# Side-chain swaps in a nanobody against an HTH iclR-type protein

The target was an HTH iclR-type domain-containing protein from unclassified Candidatus Rokubacteria.

Target sequence: MDDWWGEVEREVLACLEGRRAVPVSDVAKRLGVSESAAASLLALLAGEGKVRICAVERPTSAARRPE

Starting nanobody, numbered sequentially along its chain: QVQLVESGGGLVQAGDSLRLSCAASGRTGLIIISAWFRQAPGKEREFVAAILENARRTYYADSVRGRFTISKDNAKNTVNLRMNSLKSEDTAIYYCAAWDIETTFSSNYESNFSYWGQGTQVTVSS

This is the structural model for those sequences.
Amino acid sequence: MDDWWGEVEREVLACLEGRRAVPVSDVAKRLGVSESAAASLLALLAGEGKVRICAVERPTSAARRPE
Amino acid sequence: QVQLVESGGGLVQAGDSLRLSCAASGRTGLIIISAWFRQAPGKEREFVAAILENARRTYYADSVRGRFTISKDNAKNTVNLRMNSLKSEDTAIYYCAAWDIETTFSSNYESNFSYWGQGTQVTVSS
């Protein structure tokens, strides 16, 4: 019998395919949550050894997207 | 700091419906999971239902699946539990709980619910 938390974990992990790295923004979009929420859930799973964090970056000062 | 206040409990008959509401105030933007738990006399507190942030993703205990519906109204900062086809075994104090972004590092997932309401009594008579 799976508990409800196991269902949550499986749905988060389903956002991660094969061996490809997946941006946090894609996980957030698929789950329908904010990027902060997705990052928090992924960090918990990483602590449990179910997710590996592949890359991080320092935000650039006042980073601006080209229009 | 989040405050949760449940309402909508009462005495009903088996087969009736009831709607519980949980009003959230404070820094509600940090909540990532909202949930309902319940505790009957002499029993351990048990999970009833959960909902992720604004997502349509919901989760239910097997004992309530198909009868209960959790929903969230972000404009009103409320989480609702619609309970249909109530049974005497649904008699319990129902608690609203919130898991915020800052407590998401414990493998004991229930302890990640840092905020709890005072509870509202639901009593189902035969």
């Amino acid at each position: 019998m799976d508990d409800w938390w196991g269902e949550v974990e499986r749905e988060v992990l389903a956002c991660l395919e094969g061996r490809r790295a997946v941006p946090v923004s894609d996980v957030a979009k698929r789950l329908g949550v904010s990027e902060s929420a997705a990052a928090s859930l992924l960090a918990l799973l990483a602590g449990e050894g179910k997710v590996r964090i592949c890359a991080v970056e320092r935000p650039t000062s006042a980073a601006r997207r080209p229009e | 700091q989040v405050q949760l206040v449940e309402s909508g409990g009462g005495l009903v008959q088996a087969g009736d419906s009831l709607r519980l509401s949980c009003a959230a105030s404070g820094r509600t933007g940090l909540i990532i999971i909202s949930a309902w738990f319940r505790q009957a006399p002499g029993k351990e507190r048990e999970f009833v239902a959960a909902i992720l942030e604004n997502a349509r993703r919901t989760y239910y205990a097997d004992s309530v699946r198909g009868r209960f519906t959790i929903s969230k109204d972000n404009a009103k900062n409320t989480v609702n539990l619609r309970m249909n086809s109530l049974k005497s075994e649904d008699t319990a104090i129902y608690y609203c709980a919130a898991w915020d972004i800052e407590t998401t590092f414990s493998s004991n997932y229930e302890s990640n619910f840092s905020y709890w309401g005072q509870g509202t009594q639901v009593t189902v008579s035969s």

Every structure and outcome here came from prediction, not measurement.

## Round 1

The variant with Ile32 to Met and Ile33 to Val looked, in prediction, neither better nor worse than the starting nanobody. In CDR1, the longer Met32 kept target Ala37 and reached Leu41, while position 33 traded a graze of target Trp5 for packing on Trp4. Both side chains stayed hydrophobic, which may explain the tolerance. Neither swap was kept.

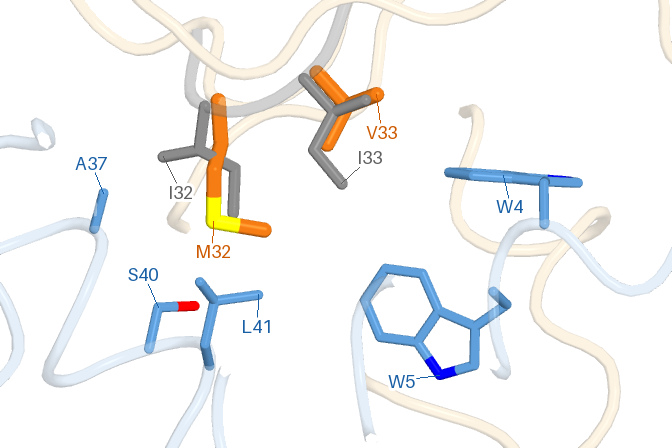
Ile32 to Met and Ile33 to Val near target Trp4, Trp5, Ala37 and Leu41, with old side chains gray, new ones orange and target residues blue. These views use one predicted model apiece and draw its polar contacts as dashes; the description keeps to bonds found in a majority of the models.

## Round 2

Given Arg57 to Asn, Ile101 to Glu and Phe105 to Tyr, predicted binding rose. In CDR2, Asn57 made a hydrogen bond to target Glu11, replacing arginine's salt bridge there and its contacts with Arg30 and Leu31. In CDR3, Glu101 hydrogen-bonded to target Ser36, a polar residue that isoleucine had only rested against. Tyr105 lay on target Ala43 and Leu44, where phenylalanine had just brushed Leu44. Any of these swaps could have helped, and all three were carried forward.

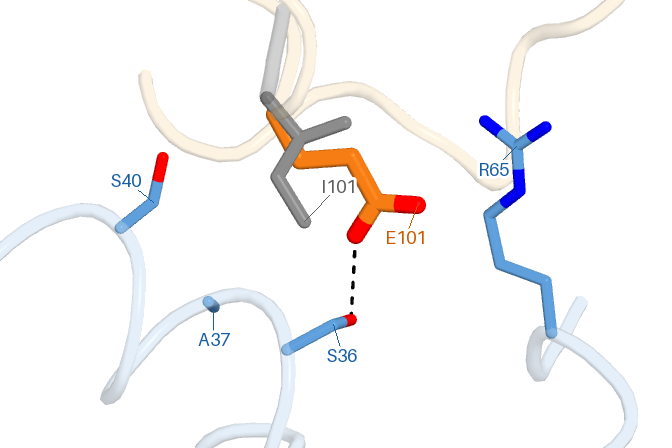
Ile101 to Glu beside target Ser36, Ala37 and Ser40.

## Round 3

Asn54 to Arg with Asn112 to Tyr appeared to compromise predicted binding severely. In CDR2, Asn54 had hydrogen-bonded to the backbone of target Leu31 and packed on Val33, whereas Asn112 in CDR3 had hardly met target Leu44. The variant could not be placed reliably, so a poor fit for the long arginine was only a guess.

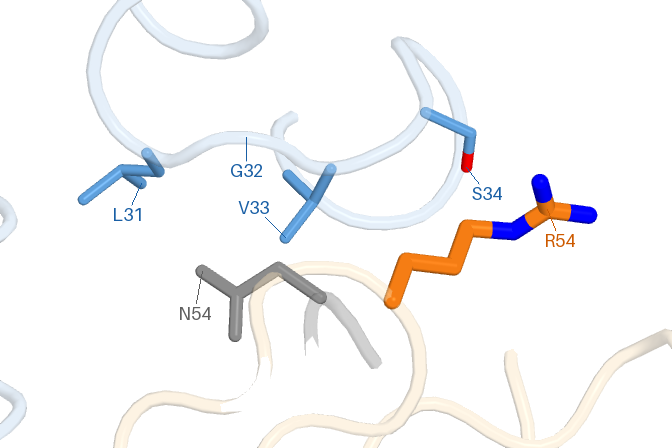
Asn54 to Arg beside target Leu31, Gly32 and Val33.

## Round 4

With Leu30 to Ile and Tyr59 to Phe, modelled binding paralleled that of the best design so far, which was retained. Ile30 in CDR1 only skimmed the target. Phe59 in CDR2 lost the hydrogen bond to target Glu11 and the contact with Trp4, but still covered Glu7, Val8 and Glu11. This suggested that the ring mattered more than its hydroxyl.

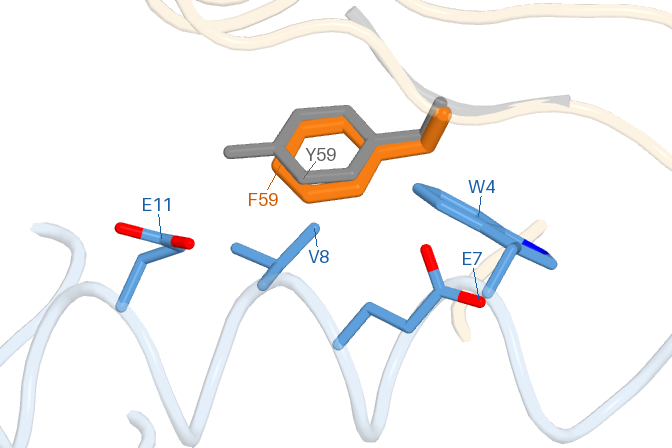
Tyr59 to Phe beside target Trp4, Glu7, Val8 and Glu11.

## Round 5

With Glu53 to Gln and Asn54 to Arg in place, the target was predicted to be engaged far worse than by the best design so far. No dependable arrangement emerged. Glu53 had hydrogen-bonded to both the backbone and side chain of target Ser34, a job that a neutral amide may do less well than a carboxylate. Arg54 had now featured in two large losses, though never alone.

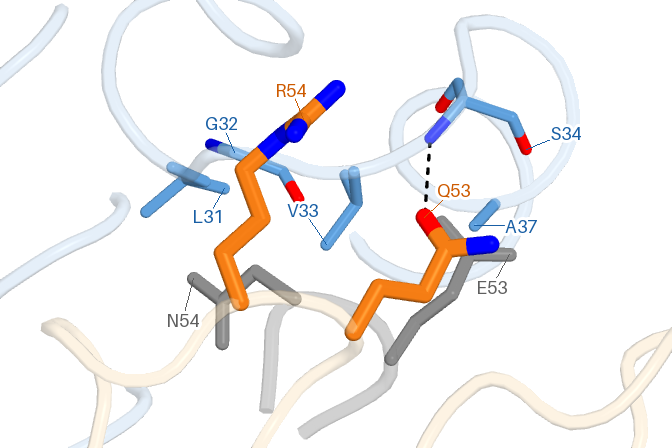
Glu53 to Gln and Asn54 to Arg near target Leu31, Val33 and Ser34.

## Round 6

The variant with Leu52 to Tyr, Ala55 to Gly and Tyr109 to Trp looked like a worse binder in the model than the best design so far. Tyr52 reached target Val33, Gly55 made no lasting contact, and Trp109 in CDR3 stayed on target Trp4 and Trp5. However, hydrogen bonds from Asn57 to target Glu11 and from Glu101 to target Ser36 disappeared. A bulkier, more flexible CDR2 may have disturbed the fit.

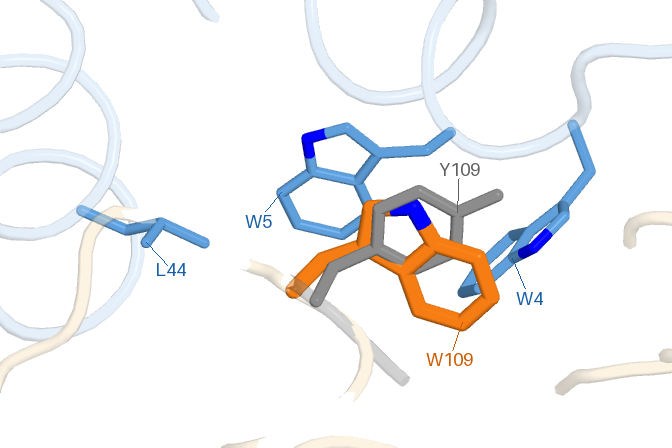
Tyr109 to Trp beside target Trp4, Trp5 and Leu44.

## Round 7

Given Trp99 to Leu and Tyr109 to Trp, computed binding rose. The smaller Leu99 in CDR3 kept target Leu44 but released Trp5, while Trp109 held both target tryptophans. Binder Ile32, Ile33 and Tyr105 gained packing on target Ser40, Trp4 and Glu48, respectively. Redistributing aromatic bulk perhaps let the loops settle closer, and both swaps were kept.

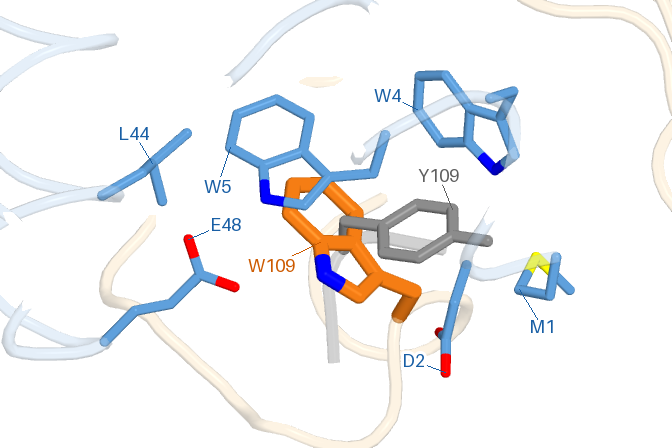
Tyr109 to Trp near target Trp4, Trp5, Leu44 and Glu48.

## Round 8

Ile33 to Ala with Glu53 to Gln appeared to weaken predicted binding greatly. Ile33 had rested on target Trp4, and Glu53 had bonded to target Ser34. The new complex was too uncertain to inspect. Suspicion of Gln53 grew, although trimming the hydrophobic side chain at position 33 could also have been responsible.

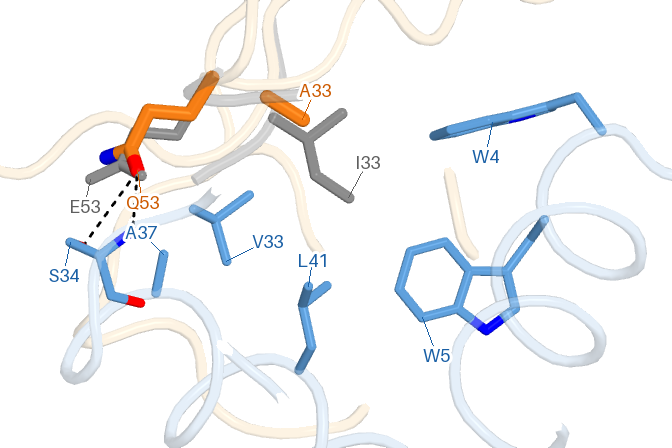
Ile33 to Ala and Glu53 to Gln near target Trp4, Ser34 and Ala37.

## Round 9

With Tyr59 to Leu and Tyr105 to His, modelled binding fell far short of the best design so far, and no trustworthy placement was found. Tyr59 had covered target Glu7, Val8 and Glu11, and Tyr105 had covered target Leu44, Gly47 and Glu48. Either helical surface may need a broader side chain than it received.

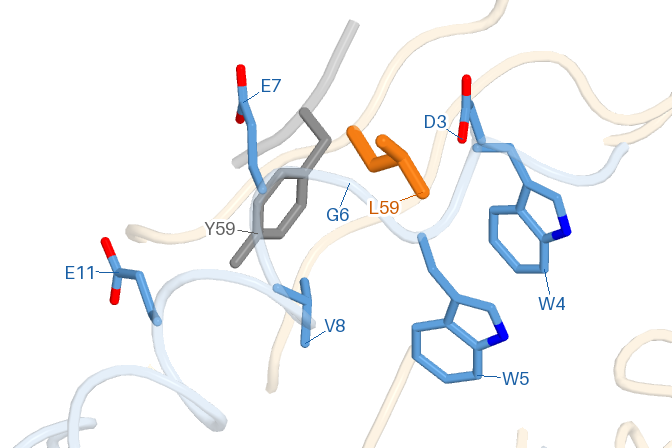
Tyr59 to Leu beside target Glu7, Val8 and Glu11.

## Round 10

With Leu30 to Phe and Ile32 to Tyr in place, predicted engagement was much poorer than for the best design so far. The aliphatic originals had together fitted against the target helix at Ser36, Ala37, Ser40 and Leu41. Aromatic rings may have crowded this patch, but there was no reliable structure to confirm it.

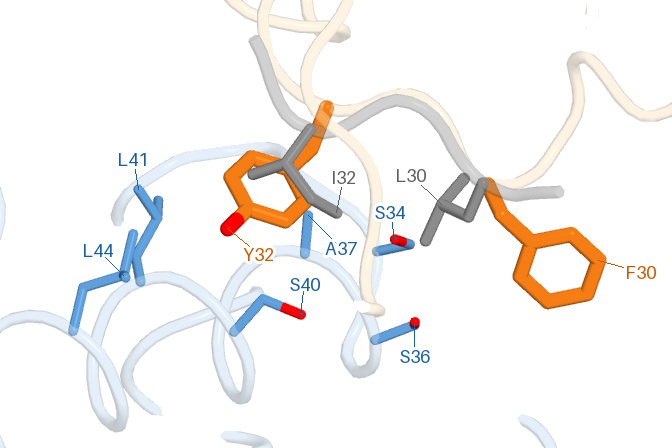
Leu30 to Phe and Ile32 to Tyr near target Ser36, Ala37, Ser40 and Leu41.

## Round 11

The variant with Leu30 to Ile and Leu99 to Trp looked, by computation, about equal to the best design so far and was not adopted. The restored Trp99 regained target Trp5, but Tyr105 lost its packing and Ile30 made only glancing contact. Position 99 thus seemed to accept either residue, hinting that Trp109 had contributed more in round 7.

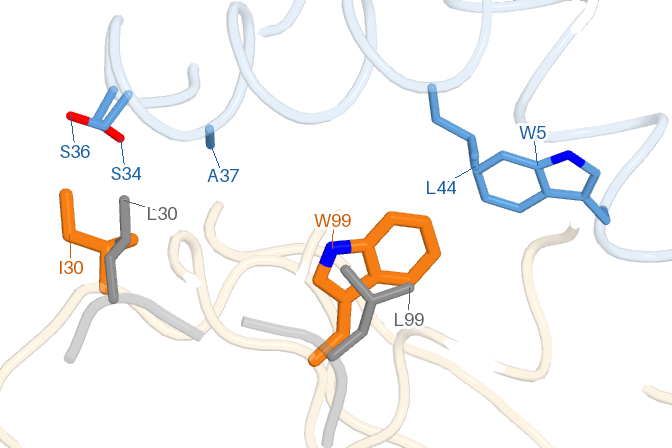
Leu30 to Ile and Leu99 to Trp near target Trp5, Ser36, Ala37 and Leu44.

## Round 12

Given Ala50 to Tyr and Tyr105 to Asp, predicted binding dropped. In CDR2, Ala50 had touched target Trp4, and the larger Tyr50 also reached Glu7 and Val8. Yet the binder shifted, and its Tyr59 lost target Val8 and the hydrogen bond to Glu11, as though displaced. Asp105 surrendered tyrosine's packing, and its charge may have suited the region around target Glu48 poorly.

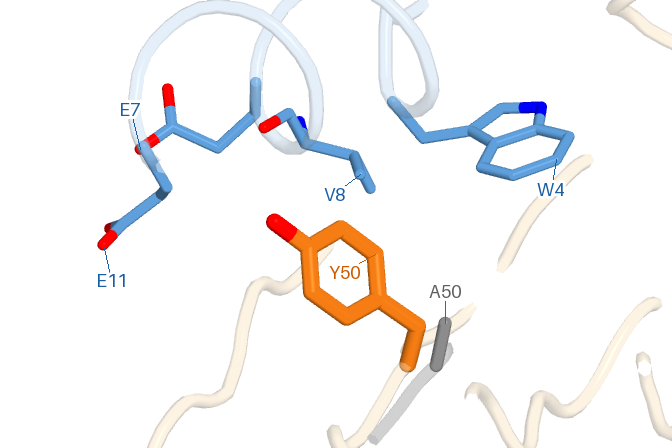
Ala50 to Tyr beside target Trp4, Glu7, Val8 and Glu11.

## Round 13

Thr103 to Asn, Tyr105 to Phe and Trp109 to Ala together appeared to compromise modelled binding. Asn103 sat more firmly on target Leu44, but Phe105 retained only target Gly47, and Ala109 kept target Trp5 while losing Trp4. The reduced CDR3 coverage probably outweighed the gain.

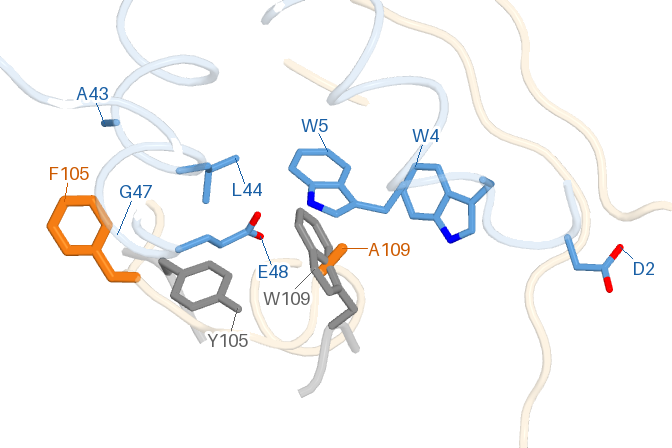
Tyr105 to Phe and Trp109 to Ala near target Trp4, Trp5, Leu44, Gly47 and Glu48.

## Round 14

With Asn54 to Asp and Tyr105 to His, the variant badly underperformed the best design so far in predicted binding. Asp54 lay on target Gly32 and Val33 but lost the bond to the Leu31 backbone, plausibly because aspartate lacks asparagine's hydrogen-bond donor. Binder Asn57 took over that backbone and abandoned target Glu11. His105 made no persistent contact, so either swap could have been costly.

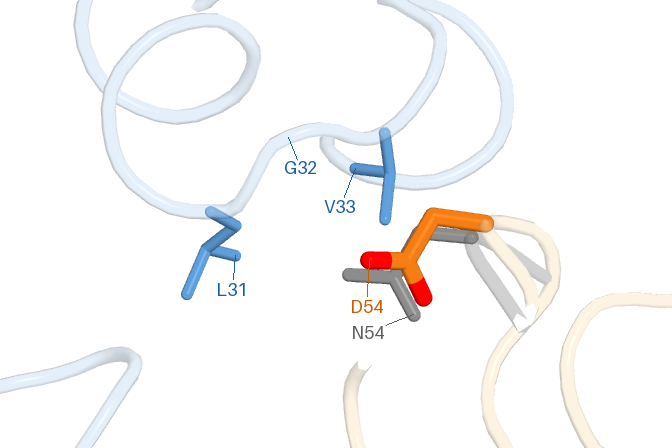
Asn54 to Asp beside target Leu31, Gly32 and Val33.

## Round 15

With Ile33 to Thr and Phe113 to Trp in place, the target was expected to be engaged far worse than by the best design so far. Both original residues had packed on target Trp4. Added polarity in CDR1 or added bulk in CDR3 may have spoiled that hydrophobic seat, although the variant gave no credible complex to examine.

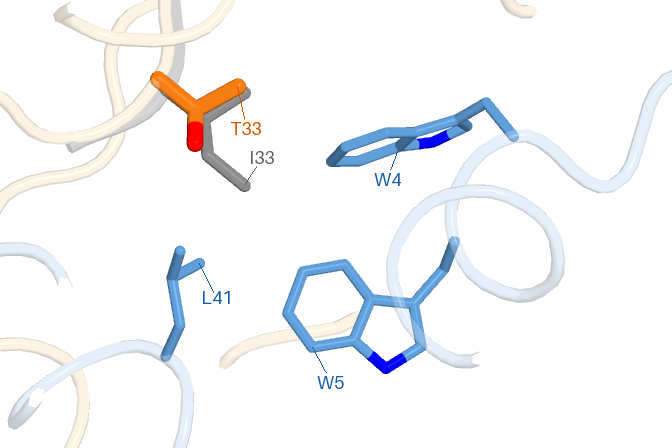
Ile33 to Thr near target Trp4, Trp5 and Leu41.

## Round 16

The variant with Trp109 to Lys and Asn112 to Tyr looked like a better binder in prediction than the best design so far. Lys109 released target Trp4 but still packed on Trp5 and formed a salt bridge with Glu48. Where Asn112 had made no stable contact, Tyr112 lay on target Trp5 and Leu44 and hydrogen-bonded to Glu48.

Each new side chain had a nonpolar body and a polar tip, which likely suited a hydrophobic patch bordered by an acid. Both were kept, and the result pointed toward Arg54 as the trouble in round 3.

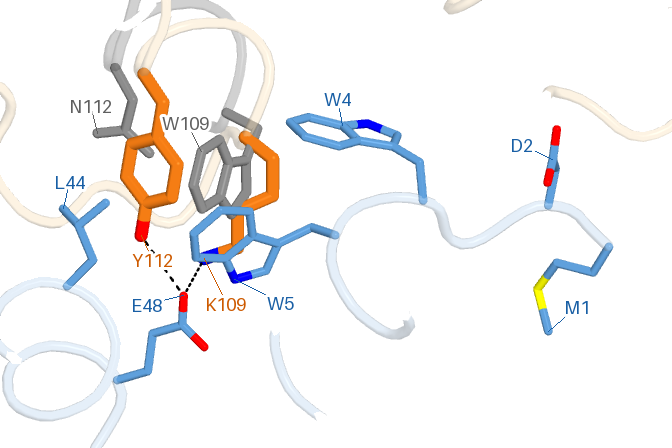
Trp109 to Lys and Asn112 to Tyr near target Trp4, Trp5, Leu44 and Glu48.

## Round 17

Given Leu30 to Val, Tyr105 to Phe and Phe113 to Pro, computed binding dropped sharply. The shorter Val30 lost target Ser36 and Ala37, and position 105 moved from target Gly47 and Glu48 to Ala43. Pro113 still touched target Trp4, but may have distorted CDR3. New packing by binder Ile33 and Phe37 evidently did not compensate.

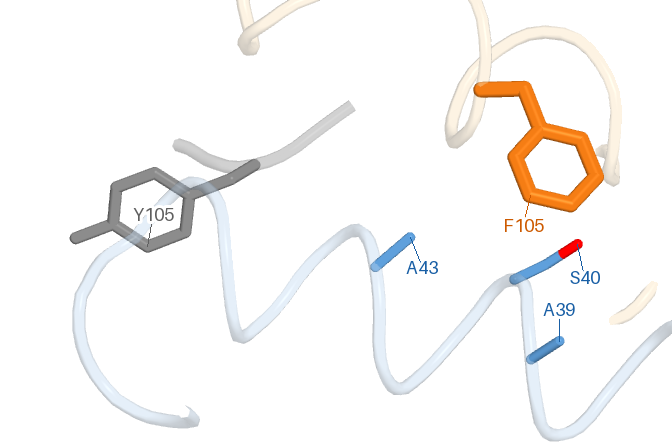
Tyr105 to Phe near target Ala39, Ser40 and Ala43, with the old binder laid onto the new pose.

## The best design and its lessons

The round 16 design was the best overall, with predicted binding far above the start. It carried Arg57 to Asn, Trp99 to Leu, Ile101 to Glu, Phe105 to Tyr, Tyr109 to Lys and Asn112 to Tyr.

Final sequence: QVQLVESGGGLVQAGDSLRLSCAASGRTGLIIISAWFRQAPGKEREFVAAILENARNTYYADSVRGRFTISKDNAKNTVNLRMNSLKSEDTAIYYCAALDEETTYSSNKESYFSYWGQGTQVTVSS

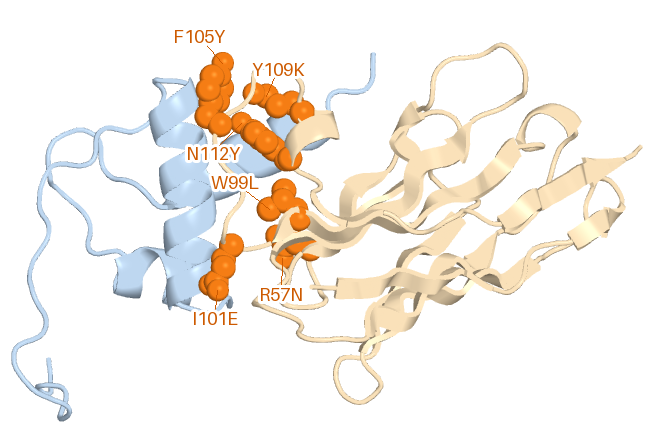
The final complex, with the target pale blue, the binder pale orange and side chains that differ from the start as orange spheres.

Because swaps always came in groups, preferences at single positions remained inferences. Around target Trp4 and Val8, the predictions favored hydrophobic cover from binder Ile33, Phe47 and Phe113, with a small residue at 50 and an aromatic ring at 59. Beside these, binder Asn57 bonded to target Glu11, and binder Arg65 paired with target Glu7. Across target Trp5, Leu44 and Glu48, the favored side chains combined packing surface with polar tips: Tyr105, Lys109 and Tyr112.

At the target loop from Leu31 to Ser34, the predictions favored a carboxylate at binder position 53 and a short amide at 54. On the following target helix they favored aliphatic side chains at binder positions 30 and 32, with the backbone of Glu101 bonded to target Ser40. They disfavored designs that replaced Glu53, Asn54, Tyr105 or Phe113, put rings at 30, 32 or 50, removed the ring at 59, made 33 tiny or polar, or cut 109 back to alanine.